# Fitting a nanobody to an alanine-rich helix

A lone lysine stands out among the alanines and other small residues of a helix on the target, an EthD family reductase from Sphingomonadales. The binder is a nanobody that lies against this helix. All structures and outcomes here are computed, so each verdict reflects a prediction rather than an experiment.

Target sequence, possibly one domain of the protein: MPSPVQPSPALIVTYLTHDGAHFDRAYYDEHHMGLAREVWGAHGLTGTEVFYPTDPAQPYACISVLRFRDEAAMAAALADAGTAKLVADVANFTDIVPLNYTAAS

Starting nanobody: EVQLVESGGGLVQPGGSLRLSCAASDYSISIYDFGWYRQAPGKGREFVAAINTGGSTDYADSVKGRFTISRDNSKNTVYLQMNSLRAEDTAVYYCAALDVENWLTMYWGQGTQVTVSS

Numbering runs sequentially along each chain, not by an antibody scheme. At the start, the binder's CDR3 loop rests L98, V100, L104 and M106 on a nonpolar patch formed by target L78, T83, A84, V87 and A88. Binder F47 and D58 meet the lysine, K85. Each round edits the reference, the best design so far.

## Round 1: D33T

Binder D33, in CDR1, has no steady contact with the target. Does predicted binding survive D33T intact?

Yes, and it improves, so T33 joins the reference. Threonine only grazes target A79, A81 and A84, but binder A50 and N52 now pack against A81, and N52 hydrogen-bonds to the backbone of A79. Removing a charge beside these alanines may let CDR2 settle closer.

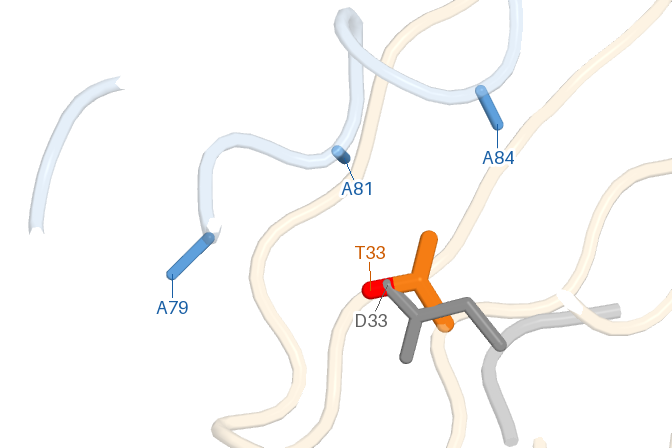
D33T beside target A79, A81 and A84, with the old side chain gray, the new one orange and target residues blue. Dashes in these pictures mark polar contacts in a single prediction; the text follows the consensus of the predictions, so the two can differ.

## Round 2: N52I

Binder N52, in CDR2, has those new contacts with target A79 and A81. How would N52I change the interaction?

It is predicted to weaken it. Isoleucine still touches A81, but the hydrogen bond goes, as does binder A50's contact. A branched, nonpolar side chain may sit poorly beside exposed backbone.

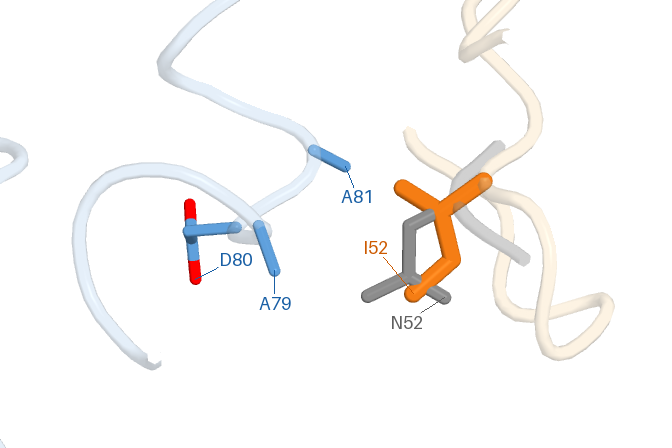
N52I near target A79, D80 and A81.

## Round 3: W103H

Binder W103, in CDR3, lies against target strand residues N100 and Y101, and its backbone hydrogen-bonds to N100. Any predicted binding penalty from W103H?

None; it's a bonus, and H103 is carried forward. Histidine keeps the same contacts, so they do not explain the gain. Perhaps a smaller, more polar ring suits this strand.

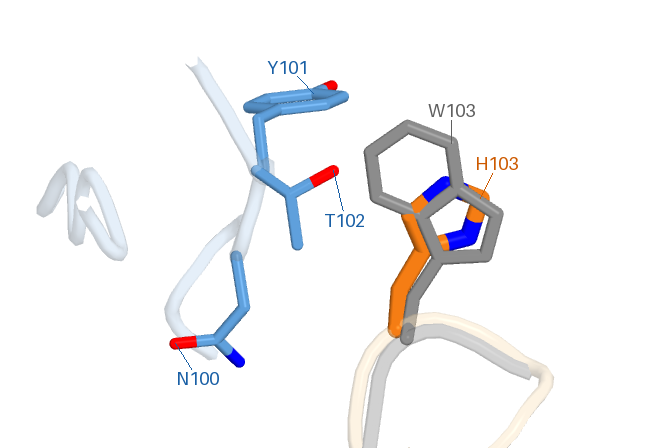
W103H near target N100, Y101 and T102.

## Round 4: L98R

Binder L98, in CDR3, nestles against target T83, A84 and V87. Does binding survive L98R intact?

No, it weakens sharply in the model. Arginine hydrogen-bonds to the backbone of target L78, A79 and D80, but the pose shifts and binder A50 and N52 lose their contacts. The new bonds apparently cannot replace leucine's snug nonpolar fit.

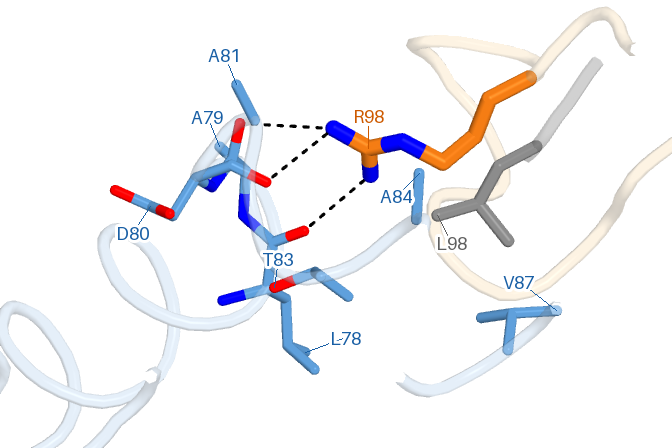
L98R among target L78, A79, D80, T83, A84 and V87.

## Round 5: L98D

The reference keeps L98 on target T83, A84 and V87. How would L98D change the interaction?

It is predicted to weaken it greatly, and the model finds no reliable placement for the binder. Burying a carboxylate against this largely nonpolar patch is probably costly.

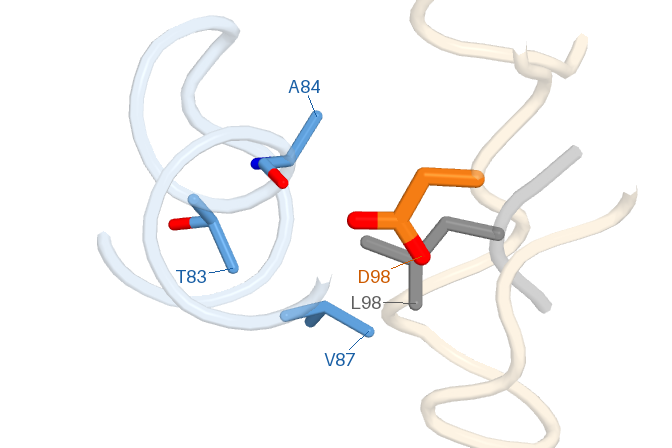
L98D beside target T83, A84 and V87.

## Round 6: S56G

Binder S56, in CDR2, just brushes target A81. Any predicted penalty from S56G?

None, and no bonus either, so the reference stands. Glycine is similarly peripheral, though binder D58 gains contact with A81. The serine side chain seems to contribute little.

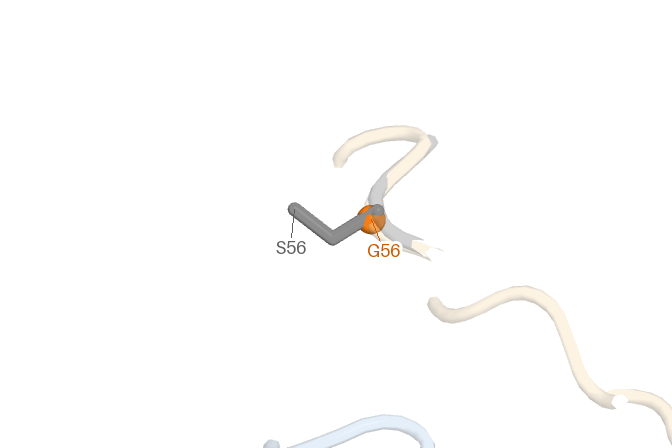
S56G, with no target residue close enough to draw.

## Round 7: N52G

Binder N52 bonds to target A79's backbone and leans on A81. Does predicted binding survive N52G intact?

No, it weakens. Glycine hardly reaches either residue, and binder D58 leaves target G82, although binder S56 gains a hydrogen bond to A81's backbone. Removing the side chain probably leaves useful space unfilled.

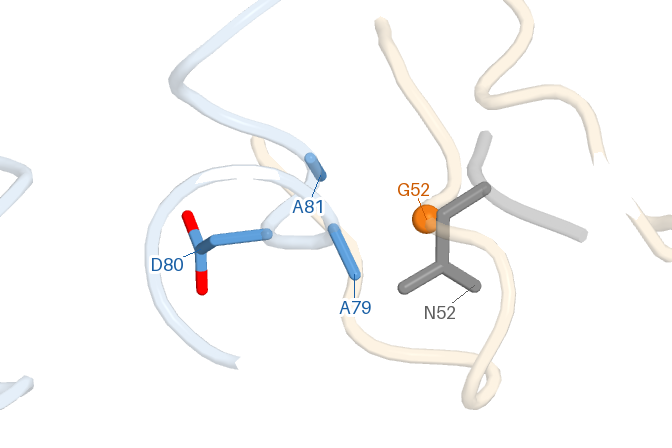
N52G near target A79, D80 and A81.

## Round 8: T57I

Binder T57, in CDR2, only skims target A81. How would T57I change the interaction?

It likely wouldn't change it, according to the model, and the edit is not kept. Isoleucine also skims A81, so its extra nonpolar surface seems to go unused.

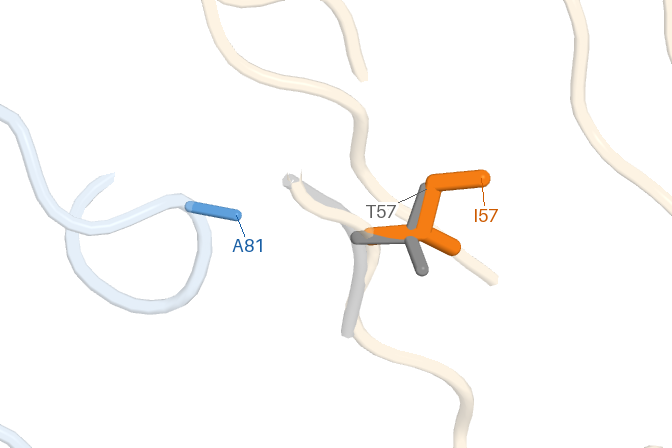
T57I near target A81.

## Round 9: M106R

Binder M106, in CDR3, covers target A84, V87 and A88. Any binding penalty from M106R?

Yes, a penalty is predicted. Arginine retains V87 and reaches target P98 but abandons both alanines. Binder L98, H103 and L104 each lose a contact, and binder D58 approaches the like-charged target D80. An uncharged side chain likely covers this helix face better.

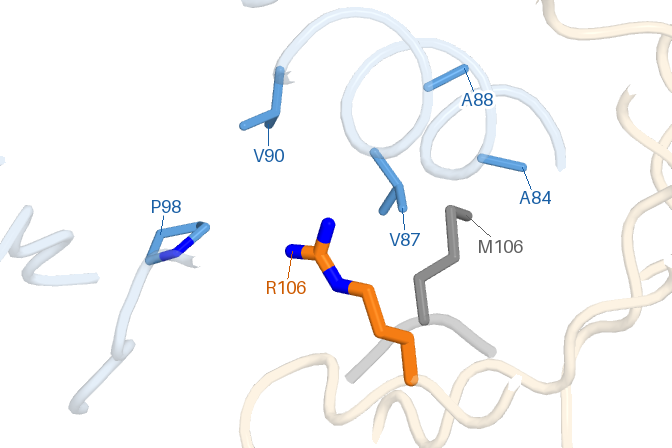
M106R near target A84, V87, A88 and P98.

## Round 10: N52R

Binder N52 still engages target A79 and A81. Does predicted binding survive N52R intact?

No, it weakens. Arginine touches A81 without the hydrogen bond, while binder A50 and D58 lose contacts with A81 and G82. Its length or charge may be awkward here, and no salt bridge forms with nearby target D80.

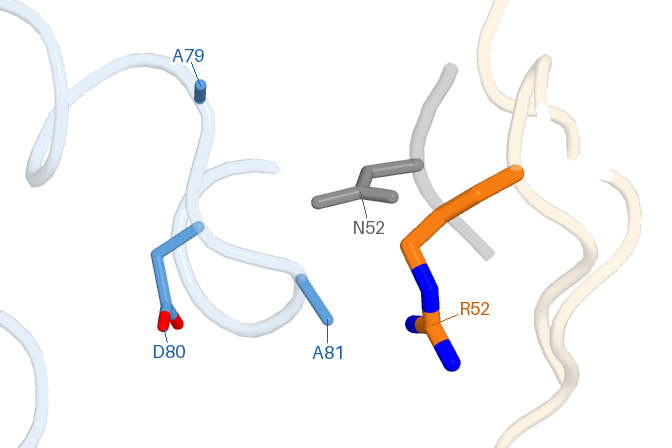
N52R near target A79, D80 and A81.

## Round 11: D58N

Binder D58, in CDR2, touches target G82 and forms a salt bridge with K85. How would D58N change the interaction?

Predicted binding stays about the same, and the reference stands. Asparagine gives up the salt bridge and rests on A81 and G82, while binder M106 and W108 lose target A88. The charge pair appears dispensable, perhaps because water competes for it.

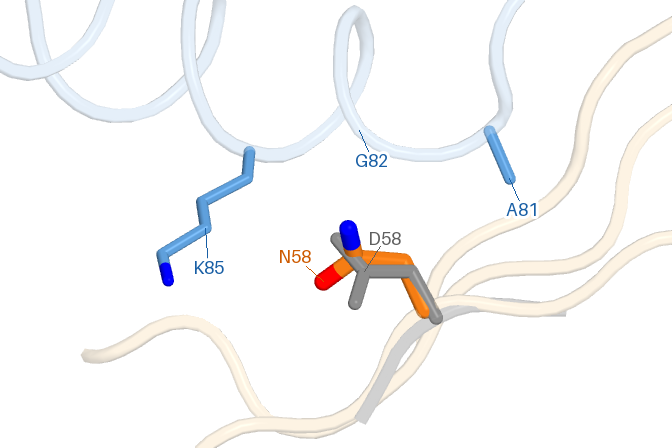
D58N near target A81, G82 and K85.

## Round 12: L98Y

Binder L98 sits against target T83, A84 and V87. Any predicted penalty from L98Y?

Yes, a large one. Tyrosine touches the same residues, but binder M106 loses target A84 and A88, and binder H103 loses target Y101. The bulky ring may push neighboring CDR3 residues out of place.

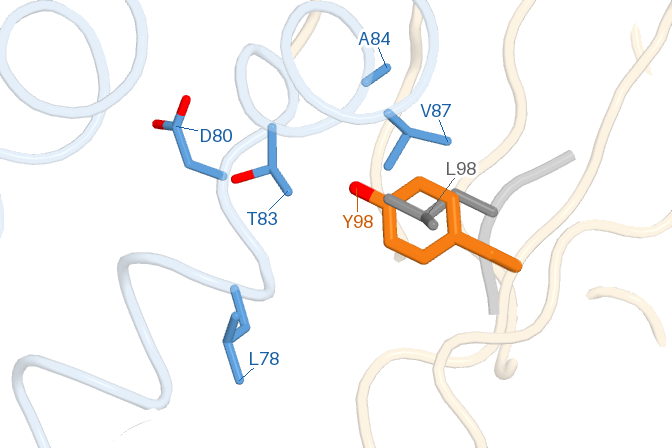
L98Y among target L78, D80, T83, A84 and V87.

## Round 13: L104I

Binder L104, in CDR3, packs against target L78, V87 and N100. Does binding survive L104I intact?

No, the model has it weakening sharply. Isoleucine keeps L78 and N100 but trades V87 for target L11. The two side chains are isomers, so shape is the likely cause: branching closer to the backbone may spoil the fit against the helix.

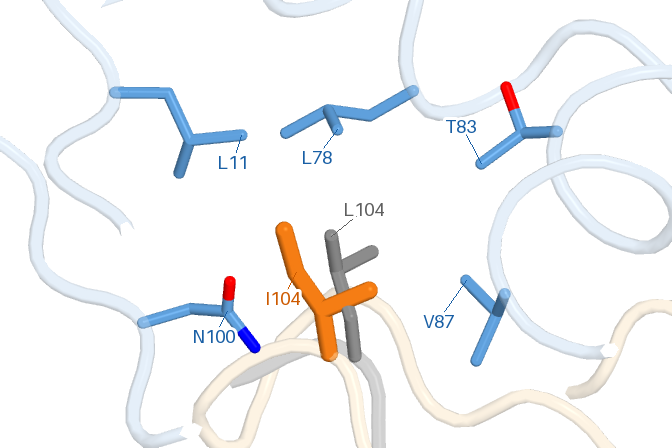
L104I among target L11, L78, T83, V87 and N100.

## Round 14: G54A

Binder G54, in CDR2, makes no lasting target contact. How would G54A change the interaction?

It is predicted to make little difference and is not kept. Alanine makes no lasting contact either, so the added methyl group probably lies outside the interface.

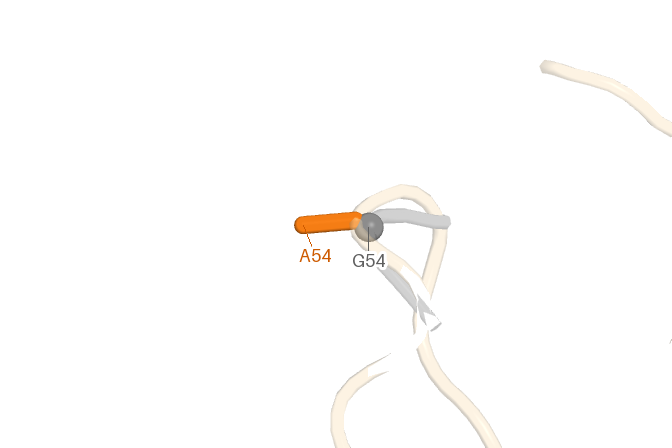
G54A, with no target residue near enough to show.

## Round 15: H103M

Binder H103 lies against target N100 and Y101, with a backbone hydrogen bond to N100. Any predicted penalty from H103M?

Yes, a penalty. Methionine preserves these contacts, but binder L104 loses its own with N100. A compact polar ring may support this stretch of loop better than a flexible chain does.

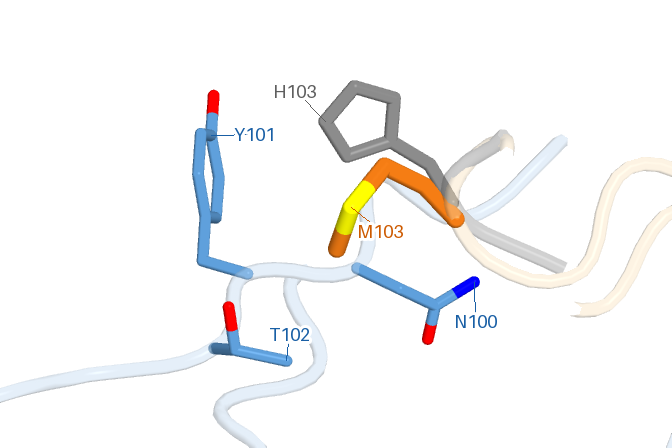
H103M near target N100, Y101 and T102.

## Round 16: I51M

Binder I51, in CDR2, is only marginally in touch with target A81. Does predicted binding survive I51M intact?

Yes, intact, though with no gain to carry forward. Methionine is equally marginal, which suggests this side chain does little at the interface.

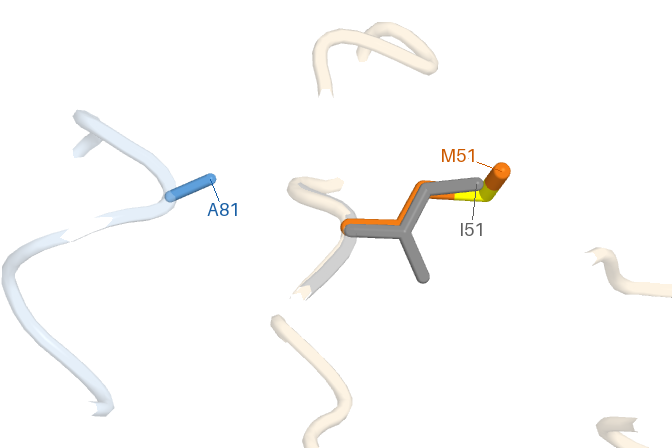
I51M near target A81.

## Round 17: N52H

Binder N52 holds target A79's backbone and touches A81. How would N52H change the interaction?

The model suggests it wouldn't change it much, and asparagine stays. Histidine keeps A81 but loses the hydrogen bond, and binder A50 and D58 lose the same contacts as with arginine. Contacts therefore do not explain why it fares better. Moderate size and polarity may matter more than that one bond.

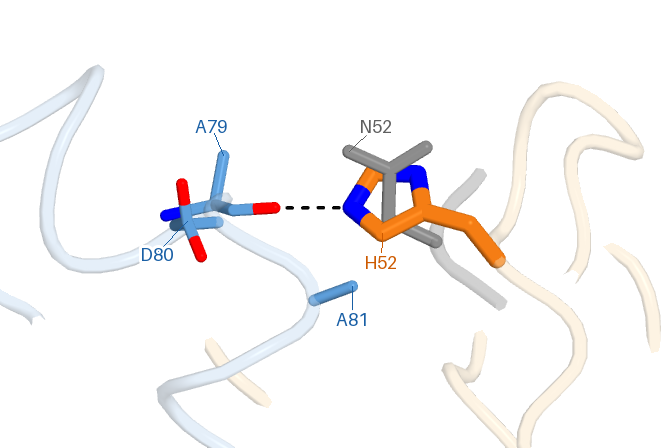
N52H near target A79, D80 and A81.

## Round 18: L98F

Binder L98 fills the space over target T83, A84 and V87. Any predicted penalty from L98F?

Yes, a heavy one. Phenylalanine meets the same residues, but binder L104 loses target V87 and N100, and binder H103 loses target Y101. Since both aromatic edits fare badly, the ring's bulk is a likelier cause than tyrosine's hydroxyl.

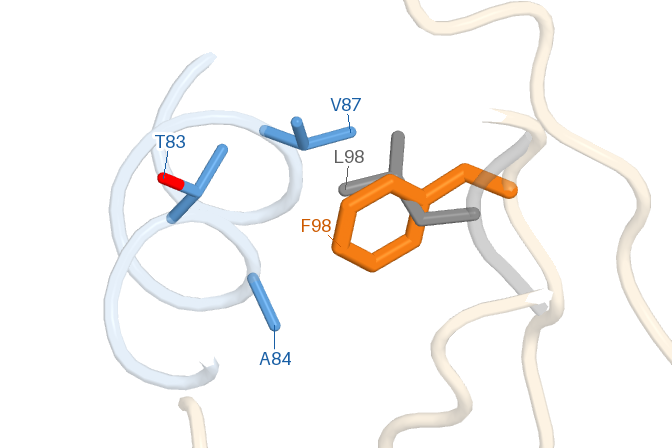
L98F beside target T83, A84 and V87.

## Round 19: D58Y

Binder D58 touches target G82 and pairs with K85. Does predicted binding survive D58Y intact?

Yes, and it improves, making this the new reference. Tyrosine packs against target A81, G82 and K85, and reaches a second helix to touch V39 and hydrogen-bond with E38. Removing the charge alone made little difference in D58N, so the ring's reach and packing probably account for the gain.

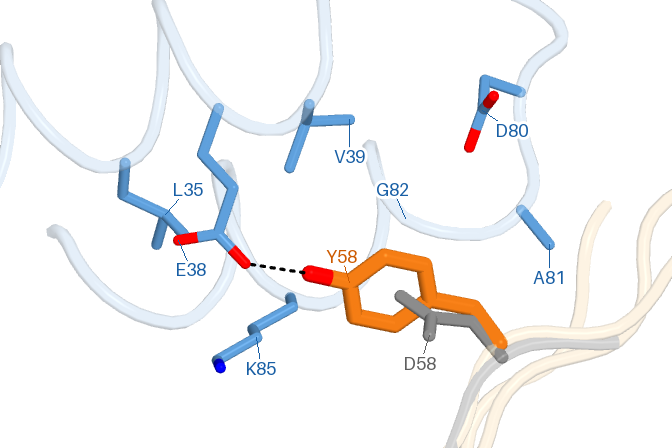
D58Y among target E38, V39, A81, G82 and K85.

## The resulting design

The best design overall carries D33T/D58Y/W103H. It is predicted to bind far better than the start, and its interface is modelled with confidence.

Final nanobody: EVQLVESGGGLVQPGGSLRLSCAASDYSISIYTFGWYRQAPGKGREFVAAINTGGSTYYADSVKGRFTISRDNSKNTVYLQMNSLRAEDTAVYYCAALDVENHLTMYWGQGTQVTVSS

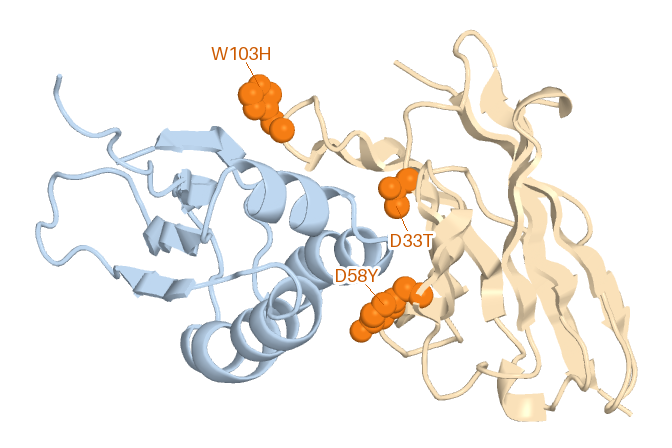
The whole final complex, with the target pale blue, the binder pale orange and the side chains that differ from the start as orange spheres.

## What this target wants

The predictions favor closely fitted nonpolar side chains over target L78, T83, A84, V87 and A88: leucine at binder 98 and 104, and methionine over arginine at 106. Charged or aromatic residues at 98 and isoleucine at 104 carry the largest predicted costs. Binder Y37, F47, V100 and W108 also line the interface but are untested.

Around this core, the predictions favor histidine at binder 103 against target N100 and Y101, and threonine over aspartate at 33. Binder 52, beside target A79 and A81, does best with a medium-sized polar residue, asparagine or histidine, and worse with glycine, isoleucine or arginine. At binder 58, a tyrosine spanning from target K85 to E38 is preferred to a salt bridge. The edits tried at binder 51, 54, 56 and 57, which have little or no target contact, make little predicted difference.